# A nanobody at the surface of DnaG

An aspartate sits in a loop of DnaG, the DNA primase of Nanoarchaeum equitans, offering hydrogen bonds through both its side chain and its backbone. The nanobody described here began with its binding loops gathered around that residue. All structures and mutation effects were computed, not measured in experiments.

Target sequence: MAKFAPVQYKYIIKAEFEIDGIVDREDIIGAIFGQTEGLLGMELDLRELQKQGKLGRIEVEYKRVGNKTIGTITIPTSLKAVETSLIAAAIETVDRVGPAKARFRVKEIVDVRSSKREYIRNRAKELFVQLLSKTAPDIEELRRELEEAYYSKQLIEYGEEKLPAGPLVEKSDEIILVEGRADVVNLVKHGILNVLGMNGINIPKSVVELSKRKKVTLFIDGDRGGELVLRNLLAAGADIDYVAVAPPGREVEELTNKEILKALKSKIPLEQYIKNLRISINNDENKEKYKELLSKVFDTKKAIVFDEQFNIIDEKPLEEIDKLPSAYGIAIDKILDNETYAKIKGKYQLILALDSNVNAQERVITLKDIQ

Starting nanobody: EVQLVESGGGVVQPGGSLRLSCAASGFSFSSYYLYWYRQAAGIERELIAQISRGGETNYVDSVKGRFTISRDNSENTMYLQMNSLRAEDTGLYYCAAKSYLYGFNPQLYEYWGQGTLVTVSS

Predicted starting complex, target first:
């Protein structure tokens, strides 16, 4: 080992242990590696991290007290605070050294490079996450929670609605518009700083006004929820220039850096995106059935419910729409508005209407969509 | 088949000596922590000596200085040298071997002998 090289470690994990028996030093180290294997996935495997030089040598000091072995371990790491806290938590799960029962407790995590105040703040957040881990689902969810806490301090508030935003949203000529706070955090994490979030389906006035001044790319999830966001923005009068779409079945908030960059590079003009949506409907195997059903209700003032084979089950005047049975789908001779939707919500998987003014959770196909 | 077999027990006068042996078959001692236990009539089995894989030893106070545990991994055998024997050392002496496997399905492996009788009487 070289006598001197600048220490590149960021944190030092210090833990205490008590072992109910006499054990060899190498078995203390072996238990730490052996009992944490697989707990944190391949990316945070302690043997791999040590092989990569990201985890230093585990130093062990101990003494014999009666039939017990009591001591401390010290583990230097060049990892970030999030990963260091996960490793420290994993070490506390070690309950055997060789055949003997053991108890490990993290005494402290020393931040080599930051002030005491920053250390206390970061450690308090990490210890809070440790308390939750006894009931927490999986490691990926915990990683997301820690990263959100870390990166959300980099956000600013935009407009009267106090919208989540990246720090460059005011200075940039171009804006990436996303649905919510989690999307903003993920983009900021990956270096996209000209991002603005909205608070769900309700379109903020500040977003509409900003869209008239700046070039806007709407970055939406790869499912039907993204189409609803776009429709609401357009109905509110927002001036959207481009659309970027997450991969099929993926949400913007969960994308990797590579996926984000690819989606943004593959953005298309709004007009082309709308055109592509119409082509996709034209290729639907059931398009002619949709046309037929809409044609049957057109100018009748009625609603028709149908099964998965597109056979009509029941038919009633629009005034009695709430008396129609649940079915696969419904076709109505009107524009789908909030009043009508409240009467049919959750009863059907598919809604055929003349047009739509609402954000239905079900699939909605209109005359415009099938022309 | 996995076995531990103790030998060397017998009748001895107070102040005498005995050497107990514990031989393993079907597995290697080299990966195991080794133990001697003693059970007197009507009393719970008690740990009296242990030796780690690396040869570190520990004893209960009542036998410290009189008993010596050792291991010979090449012979797959553990020993207990008992000197200055007392009447209260009378009992059934067991050897045990323990090891712990880590991983997704962790297991404690524990093997026990059937015991060898030591009687200290005049």
């Amino acid at each position: 080992m070289a006598k001197f090289a600048p220490v590149q470690y960021k944190y030092i994990i210090k833990a205490e242990f008590e072992i109910d028996g006499i054990v060899d030093r190498e078995d203390i180290i072996g238990a730490i590696f052996g009992q944490t294997e697989g707990l944190l996935g391949m990316e945070l495997d302690l043997r791999e991290l040590q092989k990569q030089g990201k985890l230093g040598r585990i130093e062990v000091e101990y003494k014999r007290v009666g039939n017990k072995t009591i001591g401390t371990i010290t583990i230097p790491t060049s990892l970030k605070a999030v990963e260091t806290s996960l490793i420290a938590a994993a070490i506390e799960t070690v309950d055997r050294v060789g055949p003997a029962k053991a108890r490990f407790r993290v005494k402290e995590i020393v931040d080599v490079r930051s002030s005491k105040r920053e250390y206390i703040r970061n450690r308090a957040k990490e210890l809070f996450v440790q308390l939750l881990s006894k009931t927490a689902p999986d490691i990926e969810e915990l990683r997301r929670e820690l990263e959100e806490a870390y990166y959300s301090k980099q956000l600013i508030e935009y407009g009267e609605e106090k919208l989540p935003a990246g720090p460059l949203v005011e200075k940039s000529d171009e804006i990436i518009l996303v649905e919510g706070r989690a999307d903003v955090v993920n983009l900021v994490k990956h270096g996209i700083l000209n991002v603005l979030g909205m608070n769900g389906i309700n379109i903020p006035k500040s977003v509409v006004e900003l869209s008239k001044r700046k070039k806007v790319t709407l970055f939406i999830d790869g499912d039907r929820g993204g189409e609803l966001v776009l429709r609401n923005l357009l109905a509110a009068g927002a001036d959207i220039d481009y659309v970027a779409v997450a991969p099929p079945g993926r949400e913007v908030e969960e994308l990797t850096n590579k996926e984000i960059l690819k989606a943004l590079k593959s953005k298309i003009p709004l007009e082309q995106y709308i055109k592509n949506l119409r082509i996709s409907i034209n290729n639907d195997e059931n398009k002619e059935k949709y046309k037929e059903l809409l044609s049957k209700v057109f100018d009748t003032k009625k609603a028709i419910v149908f099964d998965e084979q597109f056979n009509i089950i029941d038919e009633k005047p629009l005034e009695e729409i709430d008396k129609l049975p649940s079915a696969y789908g419904i076709a109505i001779d009107k524009i789908l508005d909030n009043e009508t939707y409240a009467k049919i919500k959750g009863k059907y998987q598919l809604i055929l209407a003349l047009d739509s003014n609402v954000n239905a959770q079900e699939r909605v196909i209109t005359l415009k969509d099938i022309q | 088949e996995v076995q531990l077999v103790e030998s060397g027990g017998g009748v001895v006068q107070p102040g005498g000596s005995l050497r107990l042996s514990c031989a393993a078959s079907g597995f290697s001692f080299s990966s195991y922590y080794l133990y001697w236990y003693r059970q007197a009539a009507g009393i719970e089995r008690e740990l009296i000596a242990q030796i780690s894989r690396g040869g570190e030893t520990n004893y209960v106070d009542s036998v410290k200085g009189r008993f010596t545990i050792s291991r010979d991994n090449s012979e797959n055998t553990m020993y207990l040298q008992m000197n200055s024997l007392r009447a209260e050392d009378t009992g059934l002496y067991y050897c045990a071997a323990k090891s712990y496997l880590y991983g997704f399905n962790p297991q404690l492996y524990e093997y026990w002998g059937q015991g060898t009788l030591v009687t200290v009487s005049s």

Numbering runs sequentially along each chain, with no antibody scheme. The aspartate, target D24, hydrogen-bonded to nanobody Y33 in CDR1 and to S52, R53 and G54 in CDR2. CDR3 lay against a target helix and the loop from R96 to P99. Every variant carried mutations in the nanobody and was compared with the baseline, the best design up to then.

## Beside target I22 and along CDR3

The first variant combined Q50S, L101R and F104K. Q50 had rested against target I22, L101 had no lasting contact, and F104 grazed target G38. Predicted binding improved, and this became the baseline. S50 only brushed I22, and neither new CDR3 residue held on to the target, so the contacts did not explain the gain.

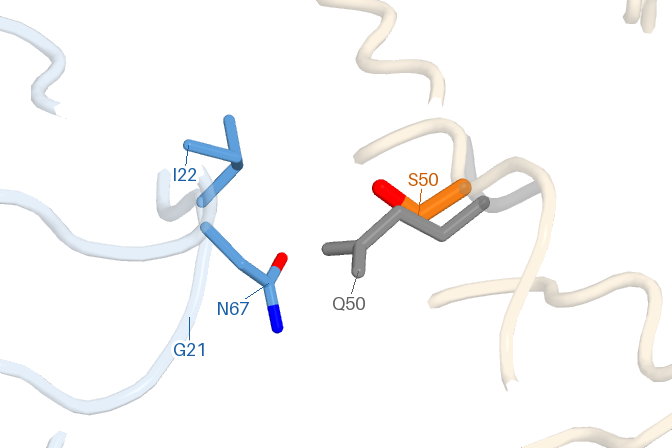
Q50S near target G21, I22 and N67, with the old side chain gray, the new one orange and target residues blue. In every panel, a dashed line is a polar contact in that particular model; the text counts only contacts that most of the models share.

R101T and K104R then replaced two CDR3 residues that stood clear of DnaG. Predicted binding was essentially unchanged, and the baseline stayed. The replacements also stood clear, which probably explains the indifference.

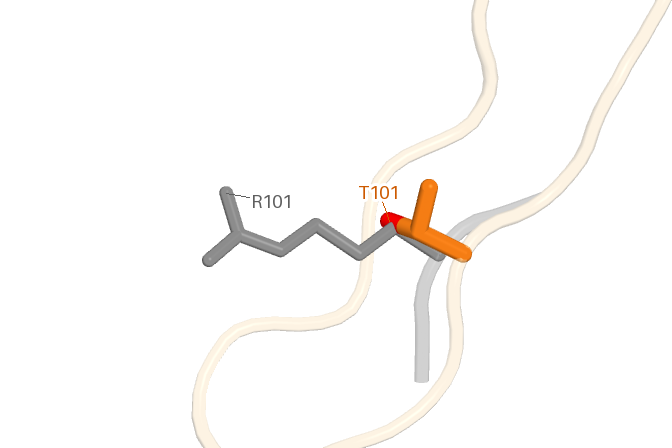
R101T, with no target residue near enough to draw.

Next, R101T was paired with S50T, which replaced the serine brushing target I22. The modelled interaction got slightly stronger, and both mutations were kept. T50 lightly touched target I22 and N67, while nanobody N58 traded a hydrogen bond with N67 for one with the backbone of target G66. Since T101 remained out of contact, the change at position 50 was the likelier cause, though it was not isolated.

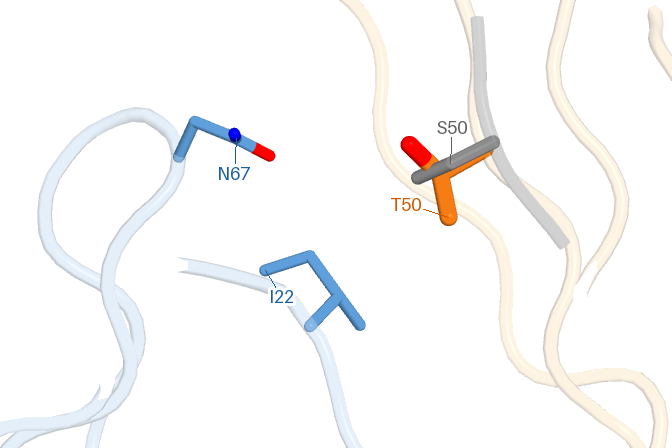
S50T beside target I22 and N67.

S30R changed a CDR1 serine with no steady partner, and T50S replaced the threonine skimming target I22 and N67. The pair was predicted to be tolerated, without a gain, and was not adopted. R30 found no partner either, and S50 preserved the same light contacts.

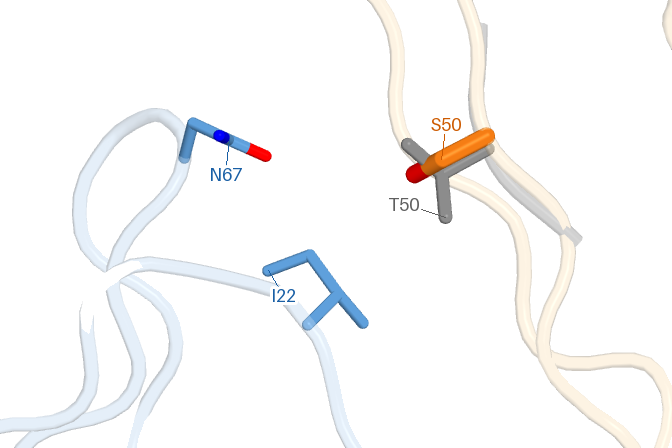
T50S, from the variant with S30R, beside target I22 and N67.

Another variant joined T50S to S31N, at a neighbouring serine that also lacked stable contact. It was predicted to bind slightly more weakly and was dropped. N31 stayed off the target, S50 still skimmed I22 and N67, and nanobody N58 regained its hydrogen bond to target N67. None of this clearly accounted for the loss.

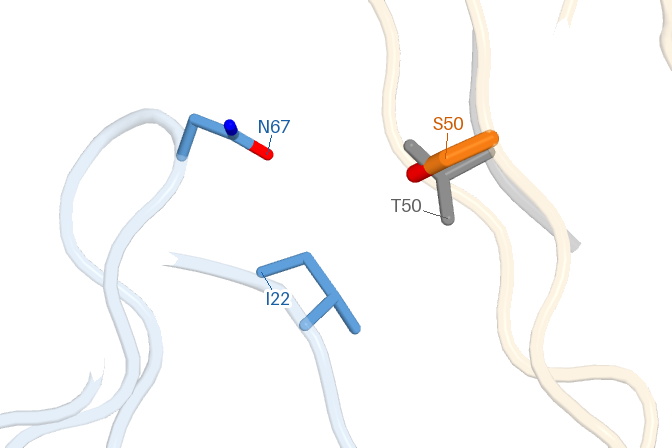
T50S, from the variant with S31N, with target I22 and N67.

T50S was also combined with G103D, at a CDR3 glycine that just reached target G34. Predicted binding was reduced, so the baseline held. S50 brushed only I22, and D103 made no lasting contact. A charged side chain may fit poorly where glycine approached the helix, or may restrict the loop's shape, but G103D was never tested alone.

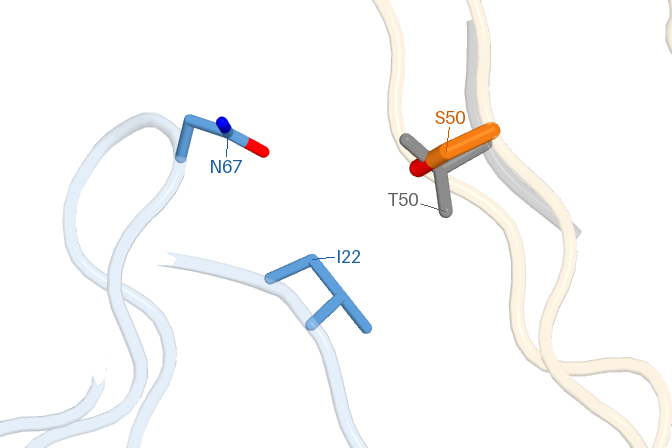
T50S, from the variant with G103D, near target I22 and N67.

On its own, T50Q restored the starting glutamine in place of the lightly touching threonine. This was predicted to diminish binding slightly, and threonine stayed. Q50 pressed against target I22 and hydrogen-bonded to N67, so added contact brought no benefit. Confining a flexible polar side chain and stripping away its water may have cost more than the contacts returned.

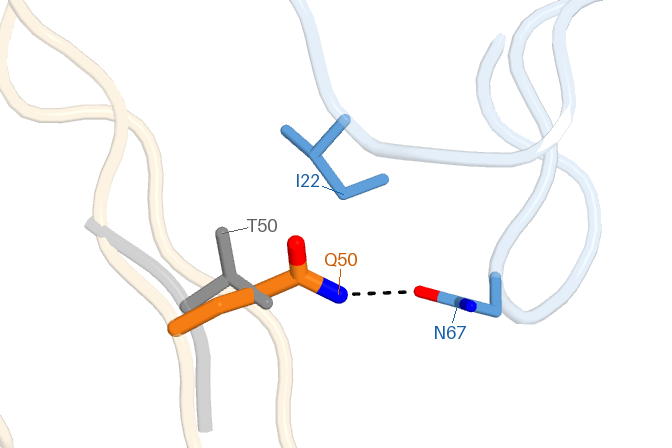
T50Q next to target I22 and N67.

## CDR2 and the surface around target D24

E56Y came together with T50S. E56 had formed a salt bridge with target R64 while lying near the like charge of D24, and T50 had grazed I22 and N67. The modelled interaction got weaker, and neither mutation was retained. Y56 leaned on I22 and R64, S50 kept the light contacts, and the nanobody shifted on the target. The salt bridge was probably worth more than relief from the nearby repulsion.

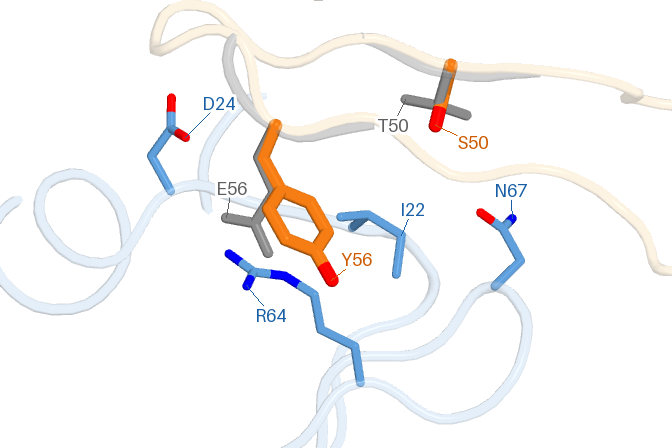
E56Y and T50S among target I22, D24, R64 and N67, with the old nanobody overlaid on the new pose.

A broader variant introduced S28T, T50M, S52T, G54S and N58Y. S28 had no steady contact, and T50 skimmed target I22 and N67. S52 and the backbone of G54 hydrogen-bonded to target D24, while N58 lay against I22 and bonded to the G66 backbone. The set was predicted to boost binding and became the baseline.

T52 kept the bond to D24 and also nestled against target I22, V23 and D24. S54 added a side-chain hydrogen bond to D24. Y58 gave up the G66 bond but spread across I22, G66 and N67, while M50 rested on I22 and T28 remained free. Closer packing and fuller bonding of the aspartate plausibly helped, although no single mutation could be credited.

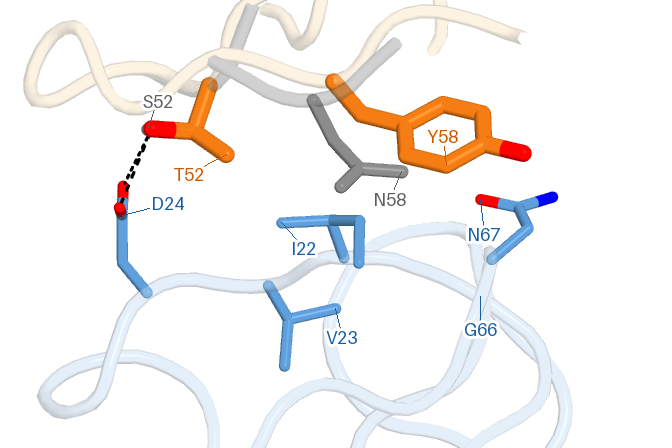
N58Y and S52T with target I22, V23, D24, G66 and N67.

L34M, M50S and E110D followed. Of the old residues, only M50 had steadily touched the target, at I22. The combination was predicted to be slightly advantageous and was carried forward. None of the new residues made lasting contact, leaving the cause uncertain, though a small residue at position 50 may have left more room for nanobody Y58.

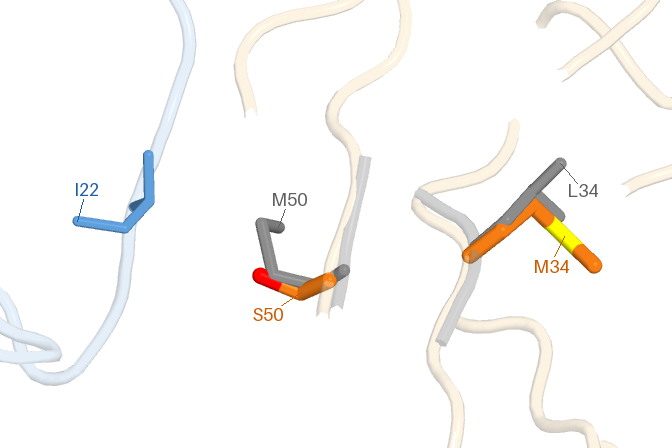
M50S and L34M, shown with target I22.

The next variant reversed two of those changes with M34L and D110E and added S50Y, all at positions then out of contact. Predicted binding fell slightly, and the baseline stood. Y50 lay against target I22 and N67 and hydrogen-bonded to N67 and the I22 backbone. As with glutamine, a larger residue made more contact without evident reward, though the reversions could also explain the loss.

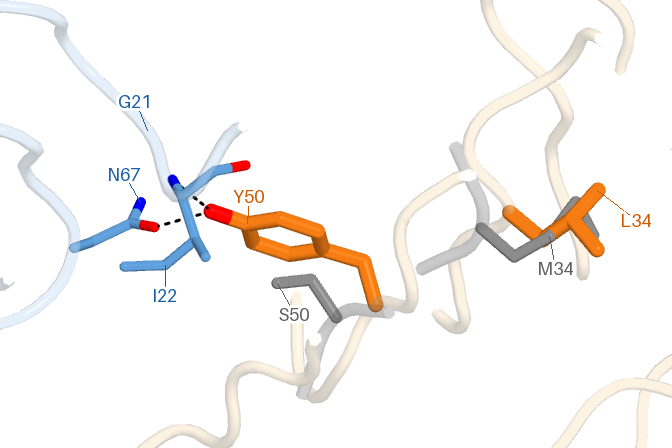
S50Y and M34L, shown with target G21, I22 and N67.

Y58K alone replaced the ring covering target I22, G66 and N67. The variant was predicted to bind more weakly, so tyrosine remained. K58 still touched I22 and bonded to the G66 backbone, and nanobody E56 gained contact with I22, but the packing against G66 and N67 was gone. A broad ring seemed to suit this patch better than a flexible, charged chain.

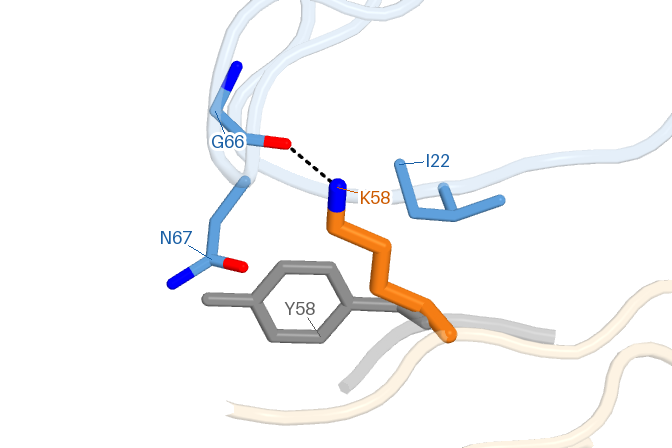
Y58K against target I22, G66 and N67.

## CDR3 and the loop around target P99

T101R and L108E changed a threonine with no stable partner and a leucine resting on target P99. Predicted binding stayed about level, and the baseline was kept. R101 made no lasting contact, E108 formed a salt bridge with target R96, and nanobody Y102 also settled against R96. These gains may have offset the lost contact with the proline.

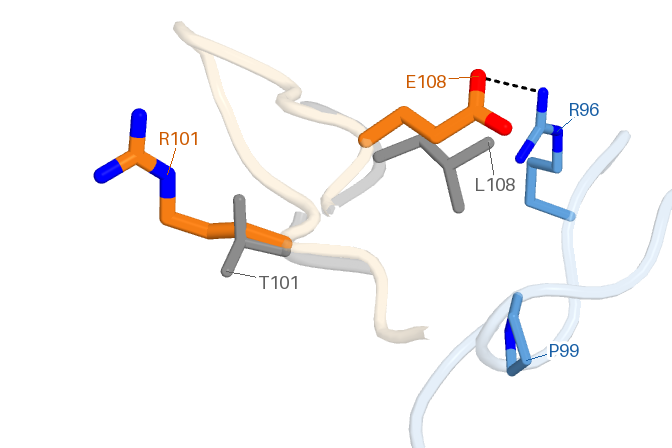
L108E and T101R, shown with target R96 and P99.

K98F put an aromatic ring in place of a lysine that also lay against target P99. The mutation was predicted to be severely damaging and was discarded. No reliable binding arrangement emerged, so new contacts could not be read. Perhaps the rigid ring could not fit where lysine's slender chain had, or the loop needed the charge.

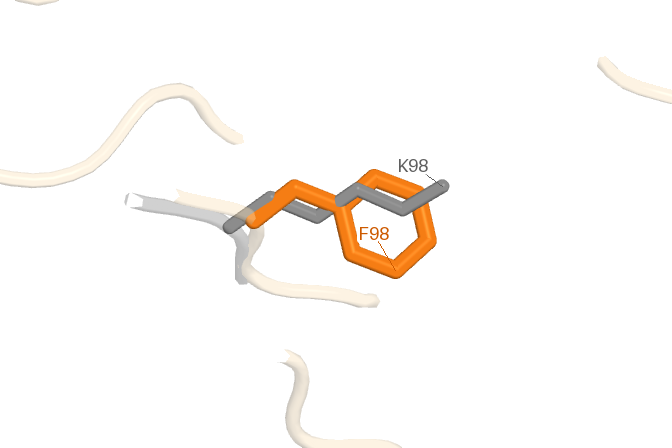
K98F, with the old nanobody overlaid on the new pose and no target residue close enough to draw.

## The whole interface

The best design was the baseline established by L34M, M50S and E110D. Relative to the start, it carried S28T, L34M, Q50S, S52T, G54S, N58Y, L101T, F104K and E110D. It was predicted to bind far more tightly, with a confidently modelled interface.

Final nanobody: EVQLVESGGGVVQPGGSLRLSCAASGFTFSSYYMYWYRQAAGIERELIASITRSGETYYVDSVKGRFTISRDNSENTMYLQMNSLRAEDTGLYYCAAKSYTYGKNPQLYDYWGQGTLVTVSS

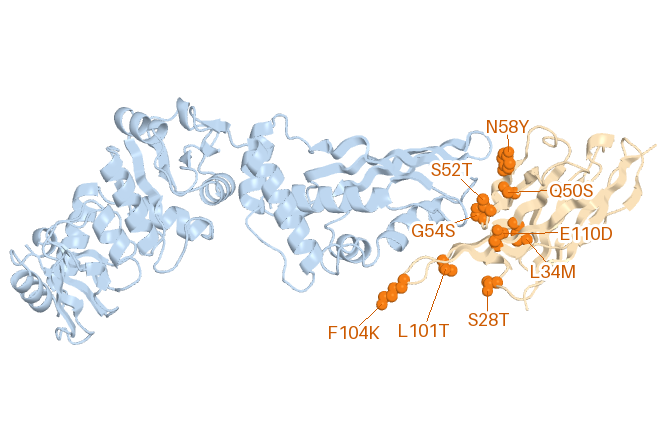
The final complex, with DnaG pale blue, the nanobody pale orange and side chains that differ from the start as orange spheres.

The predictions favored a binder that surrounds target D24 with hydrogen bonds, here from small hydroxyl side chains at positions 52 and 54 and from the CDR2 backbone. They also favored tyrosine at 58 over target I22, G66 and N67, glutamate at 56 facing target R64, and lysine at 98 against target P99. Nanobody Y33 and R53 engaged target D27, while Y100 and Y102 covered the target's R96 loop and neighbouring helix, although these four were never varied.

Binder position 50 generally did best with serine or threonine, and 108 appeared to accept either leucine or glutamate. The changes to avoid were phenylalanine at 98 above all, lysine at 58, and probably tyrosine at 56 and aspartate at 103.